Target, a bacterial glycosyl transferase family 28 C-terminal domain-containing protein: MVFVTIGNATQGFSRLLGAVDRLAGQGYFAGDPVLVQSGSNSNFPTAHCIQIPFLSMEGFLAKIIEADLVITHAGAGTLLHVLLAGKVPVVMPRRRKYGELIDDHQLELVEVLAVEGRIIPALEPADLPSAIARARRQLQYGKANPSSCLVSLVGKAIDDLIERAK

Starting design, an 88-residue minibinder: DIIDKLIKALKDLKEKYKDNKDIYVLLTAIYNYSKDFKYYYKDEDDEEKEKKAEELYDYVKNNLTTDDVDIENLFDAIFLMAEFFWFI

Predicted starting complex, target first:
């Protein structure tokens, strides 16, 4: 299963959704289900993906664990949870030049994490095929070596949420 | 605006600690949360968002602008934001 997320927030990300839907339509995922957490982009038509507008925290974490491939926006919360699950995601940052954010702060986070080998950047839709192939190769040979900081962060966040749900 | 004060404080801290990889990564994450939150806060009126922004700003002001930044305090700041905005 391929899990694609742009978060639950109000920010759209049609550039990523459109690219993933086109790849799915071209048979790039070989019939694997492509699940998309579309958030505020739930009105964006997709022909080849299963859209899930919103997930609970537990549902979100379950999809990350189930996925063979994670393709995601560069939200810091989303990335931290994916990395703590031991996945190396393909990450497209939102960009100022496409009107997706006020500035390129998501690009900065992607650059910092990519240098550490923790994510695979796909800055443009054309980068997705090679980024996905690289992500699948890294999954075969092992998970990213998470820093102690990142591992602790998601574990603590999960424990806090479980405690407060009582 | 309290969110703008938080973003500026985090930017100054990122510059101060740019040679400490682990602290810089965590500060960059908190900075990214704050920038994305400013975008969403401007479009939505939510008392809990405002309360969490104030808690994070007070935390940064009181605990992260000292001479030494404690990694545990950076994680506490991230958890304050992640509790309500884990999907950002």
């Amino acid at each position: 299963m391929v899990f694609v997320t742009i978060g639950n927030a109000t920010q759209g990300f049609s550039r990523l959704l459109g690219a993933v839907d086109r790849l799915a339509g071209q048979g790039y995922f070989a019939g694997d289900p492509v699940l998309v957490q579309s958030g505020s982009n739930s009105n964006f038509p997709t022909a080849h993906c299963i859209q899930i507008p919103f997930l609970s925290m537990e549902g979100f974490l379950a999809k990350i664990i189930e996925a063979d491939l994670v393709i995601t926006h560069a939200g810091a919360g989303t990335l931290l949870h994916v990395l703590l699950a031991g996945k190396v995601p393909v990450v497209m940052p939102r960009r100022r030049k496409y009107g997706e954010l006020i500035d390129d702060h998501q690009l900065e986070l992607v650059e910092v994490l990519a240098v550490e080998g923790r994510i695979i950047p796909a800055l443009e839709p054309a980068d997705l095929p090679s980024a996905i192939a690289r992500a699948r190769r890294q999954l075969q040979y092992g998970k990213a070596n998470p820093s102690s900081c990142l591992v602790s962060l998601v574990g603590k966040a999960i424990d806090d949420l479980i405690e407060r749900a009582k | 605006d309290i969110i703008d004060k938080l973003i500026k404080a985090l930017k100054d801290l990122k510059e101060k600690y740019k040679d400490n990889k682990d602290i810089y990564v965590l500060l960059t994450a908190i900075y990214n949360y704050s920038k994305d939150f400013k975008y969403y806060y401007k479009d939505e009126d939510d008392e809990e968002k405002e309360k969490k922004a104030e808690e994070l700003y007070d935390y940064v002001k009181n605990n992260l602008t000292t001479d030494d930044v404690d990694i545990e305090n950076l994680f506490d700041a991230i958890f304050l934001m992640a509790e309500f905005f884990w999907f950002i």

The site comprised the target's helices around A76–L84, H105–L113 and L153–A165, together with M57, F60 and the loops around G7–Q11 and L101–D103. The binder engaged it mainly through helix 2, helix 4 and the C-terminal loop. All structures and binding outcomes described here were computed, and none came from an experiment. Each candidate was made from the best design so far, termed the parent, and compared with it. Replacements always refer to binder residues.

Candidate 1 carried F79V in helix 4, where the phenylalanine lay against target A157. The replacement was predicted to be binding-neutral. Valine only grazed A157, suggesting that the ring contributed little in this pose. The starting design remained the parent.

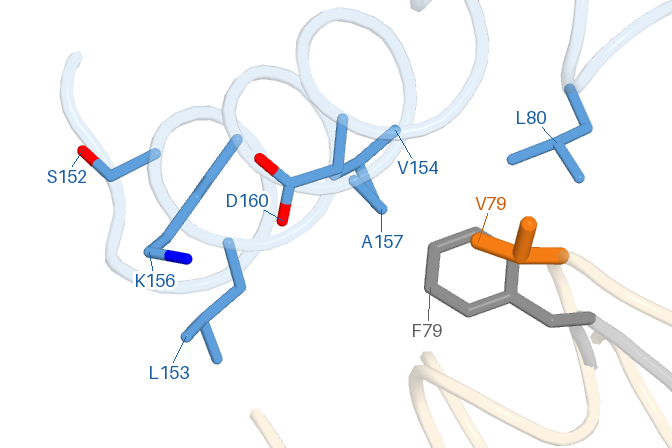
F79V near target L153, K156 and A157, with the old side chain in gray, the new one in orange and target residues in blue. Here and below, any dashes link polar atoms that lie close in one sampled model; the text counts only contacts that most of the models share.

Candidate 2 carried Y40V in helix 2, removing a ring that rested on target A9 and Q11. Swapping in valine was expected to leave an equally good binder. The shorter side chain made only faint contact with target T10 and Q11, so aromatic packing on this loop appeared dispensable. The edit was not kept.

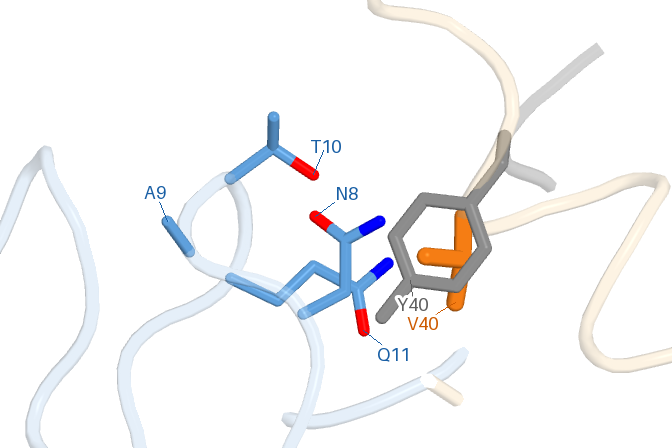
Y40V beside target N8, A9, T10 and Q11.

Candidate 3 combined A29V, Y33I, K35Y and D36H in helix 2. A29 had lightly touched target A76 and L109, and Y33 had covered target A76 and G77. K35 had formed a salt bridge with target D103 and leaned on target H105, to which D36 was hydrogen-bonded. The substitutions sharply reduced predicted affinity, and no reliable pose emerged. Losing aromatic packing and polar pairings together may have been responsible, but no single edit could be blamed. The set was discarded.

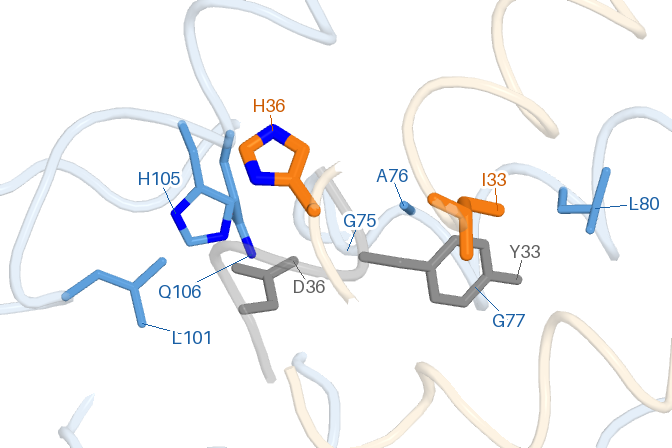
Y33I and D36H with target A76, G77, H105 and Q106.

Candidate 4 combined D22Y and Y33V in helix 2, I78V in helix 4 and I88S at the C terminus. D22 had contacted target C149, Y33 target A76 and G77, and I78 target L80, while the backbone of I88 had hydrogen-bonded to that of target G77 and T78. With these edits, the binder was predicted to rank far below the parent, which was retained. The complex could not be modelled with confidence. Candidate 3 had also lost Y33, which pointed to that ring without isolating it.

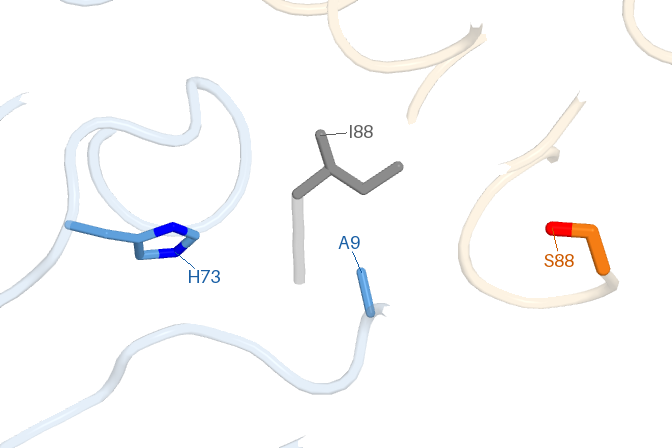
I88S near target A9 and H73, with the variant laid onto the earlier design's pose.

Candidate 5 carried A29F in helix 2, where alanine had only just reached target A76 and L109. The replacement was a predicted gain for binding. The ring settled against target A76, L79, L80, L109 and L113, probably burying a hydrophobic pocket that a methyl group had left largely empty. Binder D36 also gained a hydrogen bond to the backbone of target A76, although bonds from binder Y24 to target E108 and from binder N32 to the backbone of target H105 were lost. This candidate became the parent.

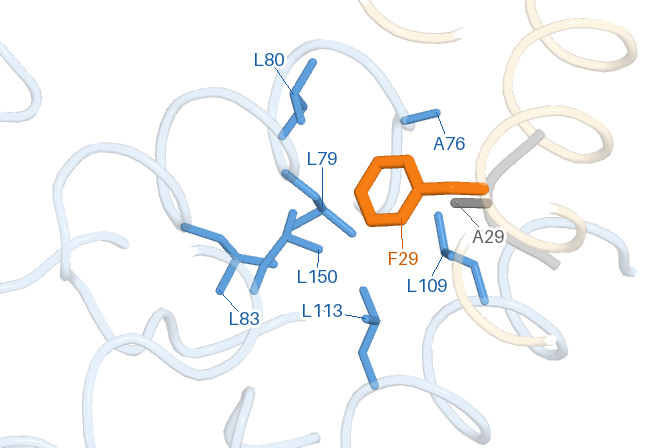
A29F among target A76, L79, L80, L83, L109 and L113.

Candidate 6 carried I88V at the terminal residue, whose backbone was hydrogen-bonded to target G77 and T78. Valine was predicted to leave the binder about as strong as before. Those bonds persisted, as would be expected of main-chain contacts when a side chain loses only one carbon. The parent was unchanged.

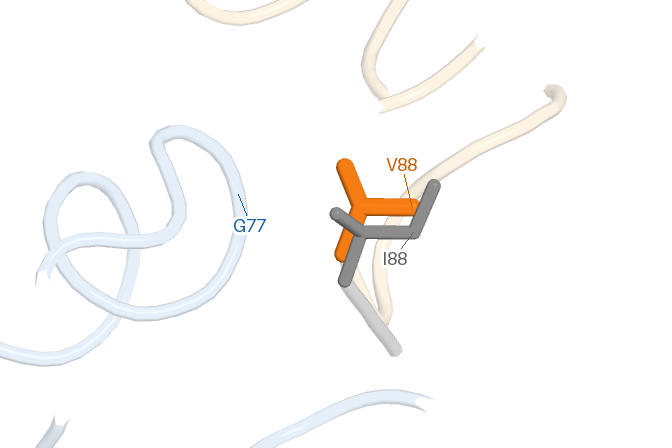
I88V next to target G77.

Candidate 7 carried F87Y in the C-terminal loop, where phenylalanine had brushed target G7, N8 and T78. The substitution enhanced predicted affinity for the target. Tyrosine packed against target G7, N8, Q37, L55, M57 and F60 and hydrogen-bonded to the backbone of target L55, while its own backbone bonded to target T78. The added hydroxyl probably anchored a previously loose ring in this partly polar recess. Binder W86 lost contact with target F60. F87Y was carried forward with A29F.

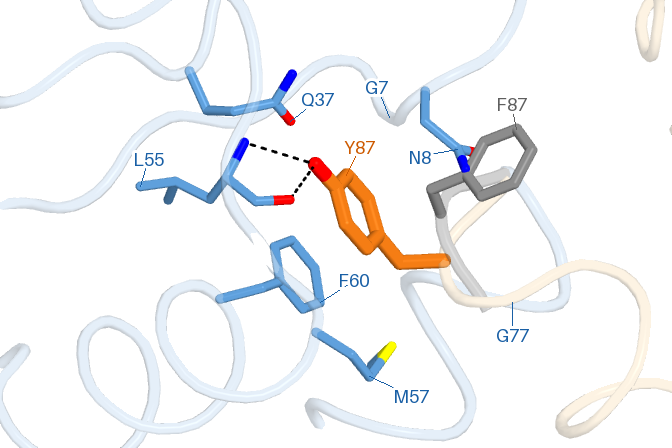
F87Y with target G7, N8, Q37, L55, M57 and F60.

Candidate 8 combined N32S in helix 2, I71R and A82S in helix 4, and W86G in the C-terminal loop. N32 had lain against target H105 and L109 and hydrogen-bonded to target E108. I71 had contacted target L153, A82 had skimmed target L80 and H81, and W86 had rested on target M57. With these edits, the binder was predicted to rank above the parent. S32 kept contact with L109, R71 formed a salt bridge with target D160 despite the like charge of target K156 nearby, and S82 hydrogen-bonded to H81. G86 made little contact, and binder D36 gained a hydrogen bond to target Q106. The new polar pairings may have outweighed the lost packing, but the credit could not be divided. All four edits passed into the new parent.

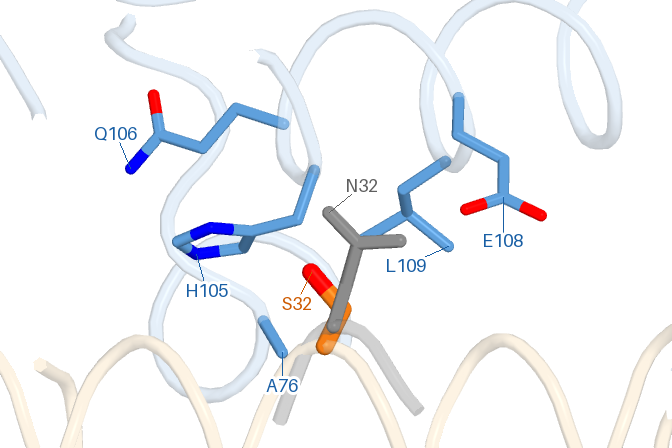
N32S with target A76, H105, Q106, E108 and L109.

Candidate 9 carried L26I in helix 2, where leucine sat against target A157. The replacement was a predicted loss for binding. Isoleucine held no consistent contact with the target. Although the two are isomers, isoleucine branches closer to the backbone, and its shape may have suited this spot less well. Leucine was retained.

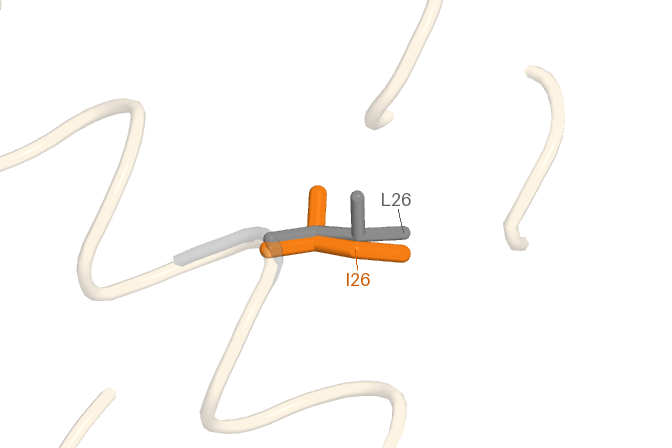
L26I, with the old binder laid onto the new pose and no target residue close enough to be drawn.

Candidate 10 combined K14V in helix 1, D36F in helix 2, and F75Y and F79I in helix 4. K14 had formed a salt bridge with target E108, and D36 had hydrogen-bonded to target H105, Q106 and the A76 backbone. F75 had packed against target D160, L161 and R164, and F79 against target L161, R164 and A165. Swapping in this set was predicted to leave a much weaker binder, and no dependable pose was found. Phenylalanine cannot reproduce the hydrogen bonds of aspartate, making D36F a plausible but unproven cause. None of the edits was kept.

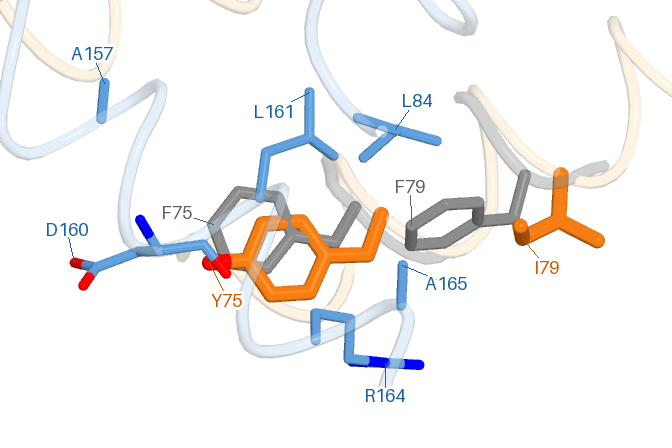
F75Y and F79I near target A157, D160, L161, R164 and A165, with the variant laid onto the earlier design's pose.

Candidate 11 carried L74A in helix 4, at a residue with no persistent target contact. The substitution was neutral with respect to predicted affinity. Alanine likewise stayed clear of the target, consistent with a position outside the interface. The parent stood.

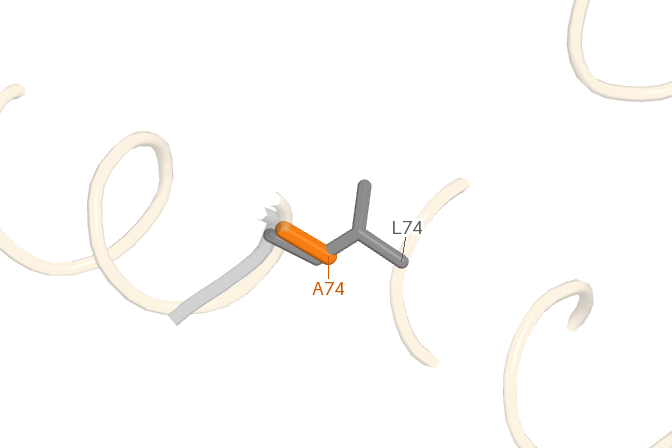
L74A, with the old binder laid onto the new pose and no target residue within drawing range.

Candidate 12 carried Y24K in helix 2, where the tyrosine of the current parent hydrogen-bonded to target E108. With lysine, the binder was predicted to rank alongside the parent. K24 formed no lasting contact, despite a charge complementary to E108, so the original bond was probably worth little. The edit was not adopted.

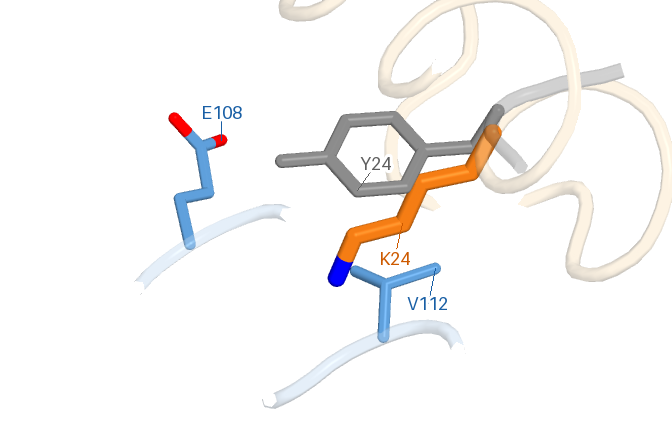
Y24K near target E108 and V112.

Candidate 13 carried Y40R in helix 2, where tyrosine now hydrogen-bonded to target R94 as well as lying on target A9 and Q11. The replacement was computed to be binding-neutral. Arginine bonded to the backbone of target N8 instead, and binder D36 lost its bond to target Q106. Together with Y40V, this suggested a position tolerant of quite different side chains. Tyrosine was retained.

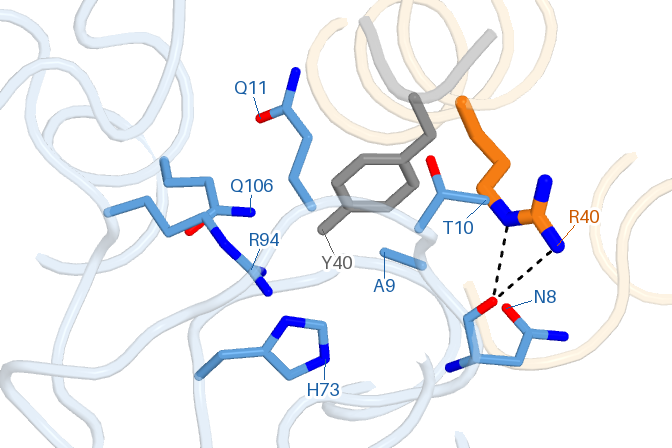
Y40R with target N8, A9, Q11 and R94.

Candidate 14 combined T28V in helix 2 with E72K, F75I and D76K in helix 4. T28 had packed against target E108, L109 and V112, and F75 against target D160, L161 and R164. E72 and D76 had each formed a salt bridge with R164. The swaps were expected to leave an equally good binder. V28 kept the contacts of the similarly shaped threonine, and I75 lay against target A157 and L161. K72 sat close to the like-charged R164, and K76 disengaged. The salt bridges therefore seemed dispensable, unless the other changes offset their loss. The parent was unchanged.

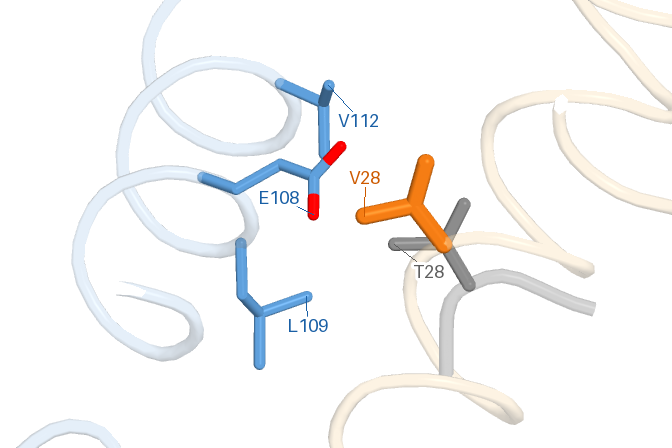
T28V against target E108, L109 and V112.

Candidate 15 carried Y31A in helix 2, where tyrosine was in marginal contact with target H105 and E108. The substitution had essentially no effect on predicted affinity. Alanine did not engage the target, implying that the large ring had added little. The edit was not carried forward.

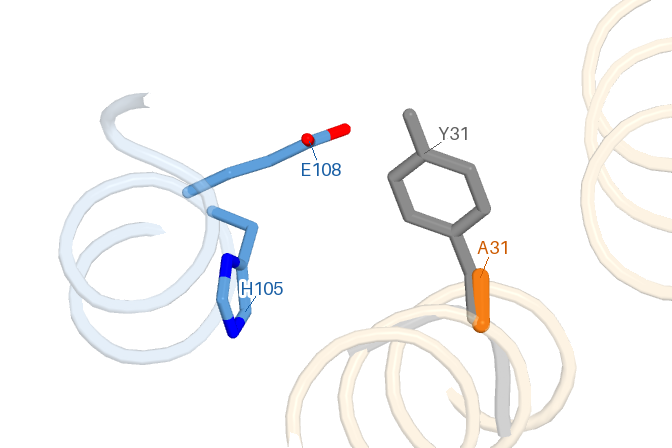
Y31A near target H105 and E108.

Candidate 16 carried D36R in helix 2, replacing the aspartate bonded to target H105, Q106 and the A76 backbone. With arginine, the binder was predicted to rank far below the parent. R36 found no stable partner, and the C-terminal loop was also disturbed: binder Y87 left target G7 and N8, and binder I88 lost its backbone bond to target G77. This polar niche probably required a short hydrogen-bond acceptor, whereas arginine is a long, positively charged donor. The result also fitted the poor predictions for the candidates containing D36H and D36F. Aspartate was retained.

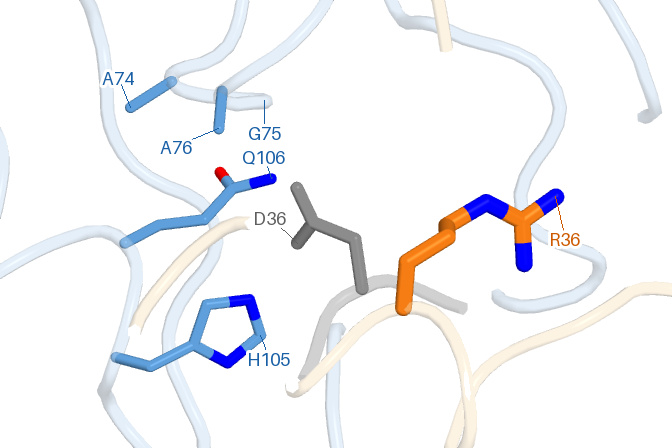
D36R with target A74, G75, A76, H105 and Q106.

Candidate 17 carried S32L in helix 2, where serine contacted target L109. The replacement was a large predicted loss for binding. Leucine itself touched more of the target, reaching H105, E108 and L109, but binder T28 lost contact with target E108 and L109, and binder F29 with target L79. Because earlier parents had accommodated serine or asparagine here, the bulkier, nonpolar leucine may have wedged helix 2 away from the surface. It was rejected.

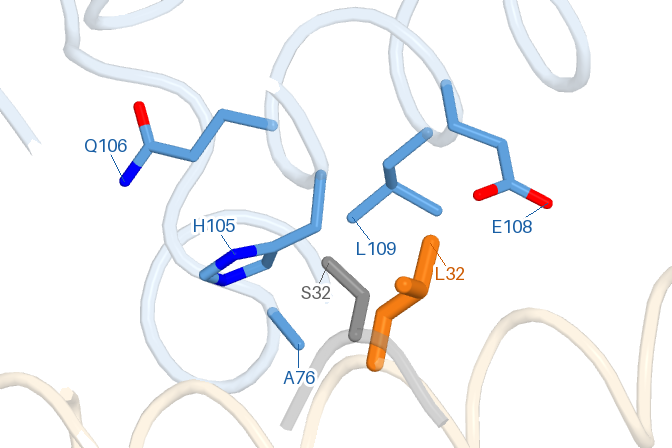
S32L with target A76, H105, Q106, E108 and L109.

Candidate 18 combined F29H, K35P and Y40S in helix 2 with G86S in the C-terminal loop. F29 had filled the pocket lined by target A76, L79, L80, L83, L109 and L113, and K35 had engaged target D103 and H105. Y40 had contacted target A9, Q11 and R94, while G86 had grazed target M57 and G77. Swapping in these residues was predicted to leave a far weaker binder, with no trustworthy pose. A polar histidine in a leucine-rich pocket and a proline within a helix were both plausible causes, but their effects could not be separated. The set was discarded.

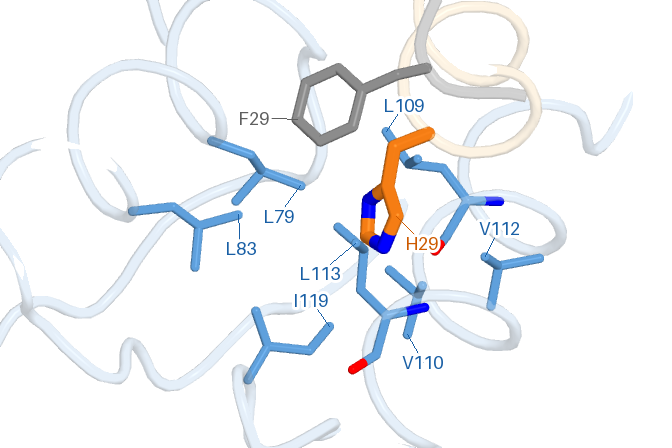
F29H among target L79, L83, L109 and L113, with the variant laid onto the earlier design's pose.

The best design overall was candidate 8, which carried A29F, N32S, I71R, A82S, W86G and F87Y. It was predicted to bind far better than the starting design, and its interface was modelled with confidence.

Final design: DIIDKLIKALKDLKEKYKDNKDIYVLLTFIYSYSKDFKYYYKDEDDEEKEKKAEELYDYVKNNLTTDDVDRENLFDAIFLMSEFFGYI

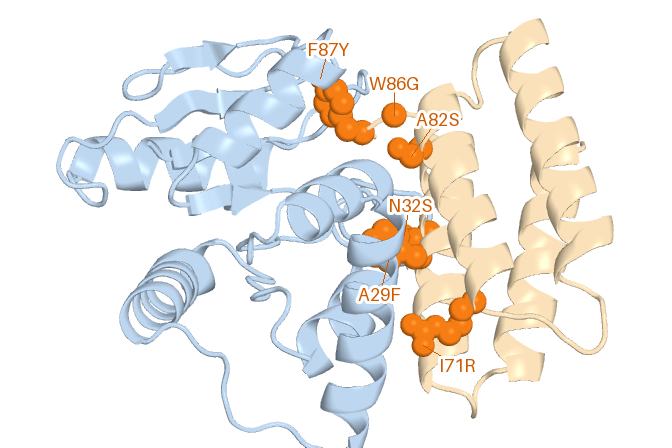
The whole final complex, with the target in pale blue, the binder in pale orange and the side chains that differ from the start as orange spheres.

The predictions favored a binder built on three anchors. These were a large hydrophobic ring at position 29, filling the pocket around target L79, L80, L109 and L113; aspartate at 36, bonding to target H105 and the A76 backbone; and tyrosine at 87, packing near target M57 and F60 while bonding to the L55 backbone. They also favored leucine at 26 and a small or polar residue at 32. Y33, K35, R71 and S82 contacted the target in the best design but were changed only in combination, so their individual worth remained uncertain.

Binder positions 24, 31, 40 and 74 tolerated the replacements tried, as did 79 and 88 with valine in earlier parents, although none of these edits improved predicted binding. The changes most clearly disfavored were arginine at 36, leucine at 32 and, less severely, isoleucine at 26. Added bulk was favored where it filled an open hydrophobic pocket, and disfavored where it appeared to displace neighboring contacts.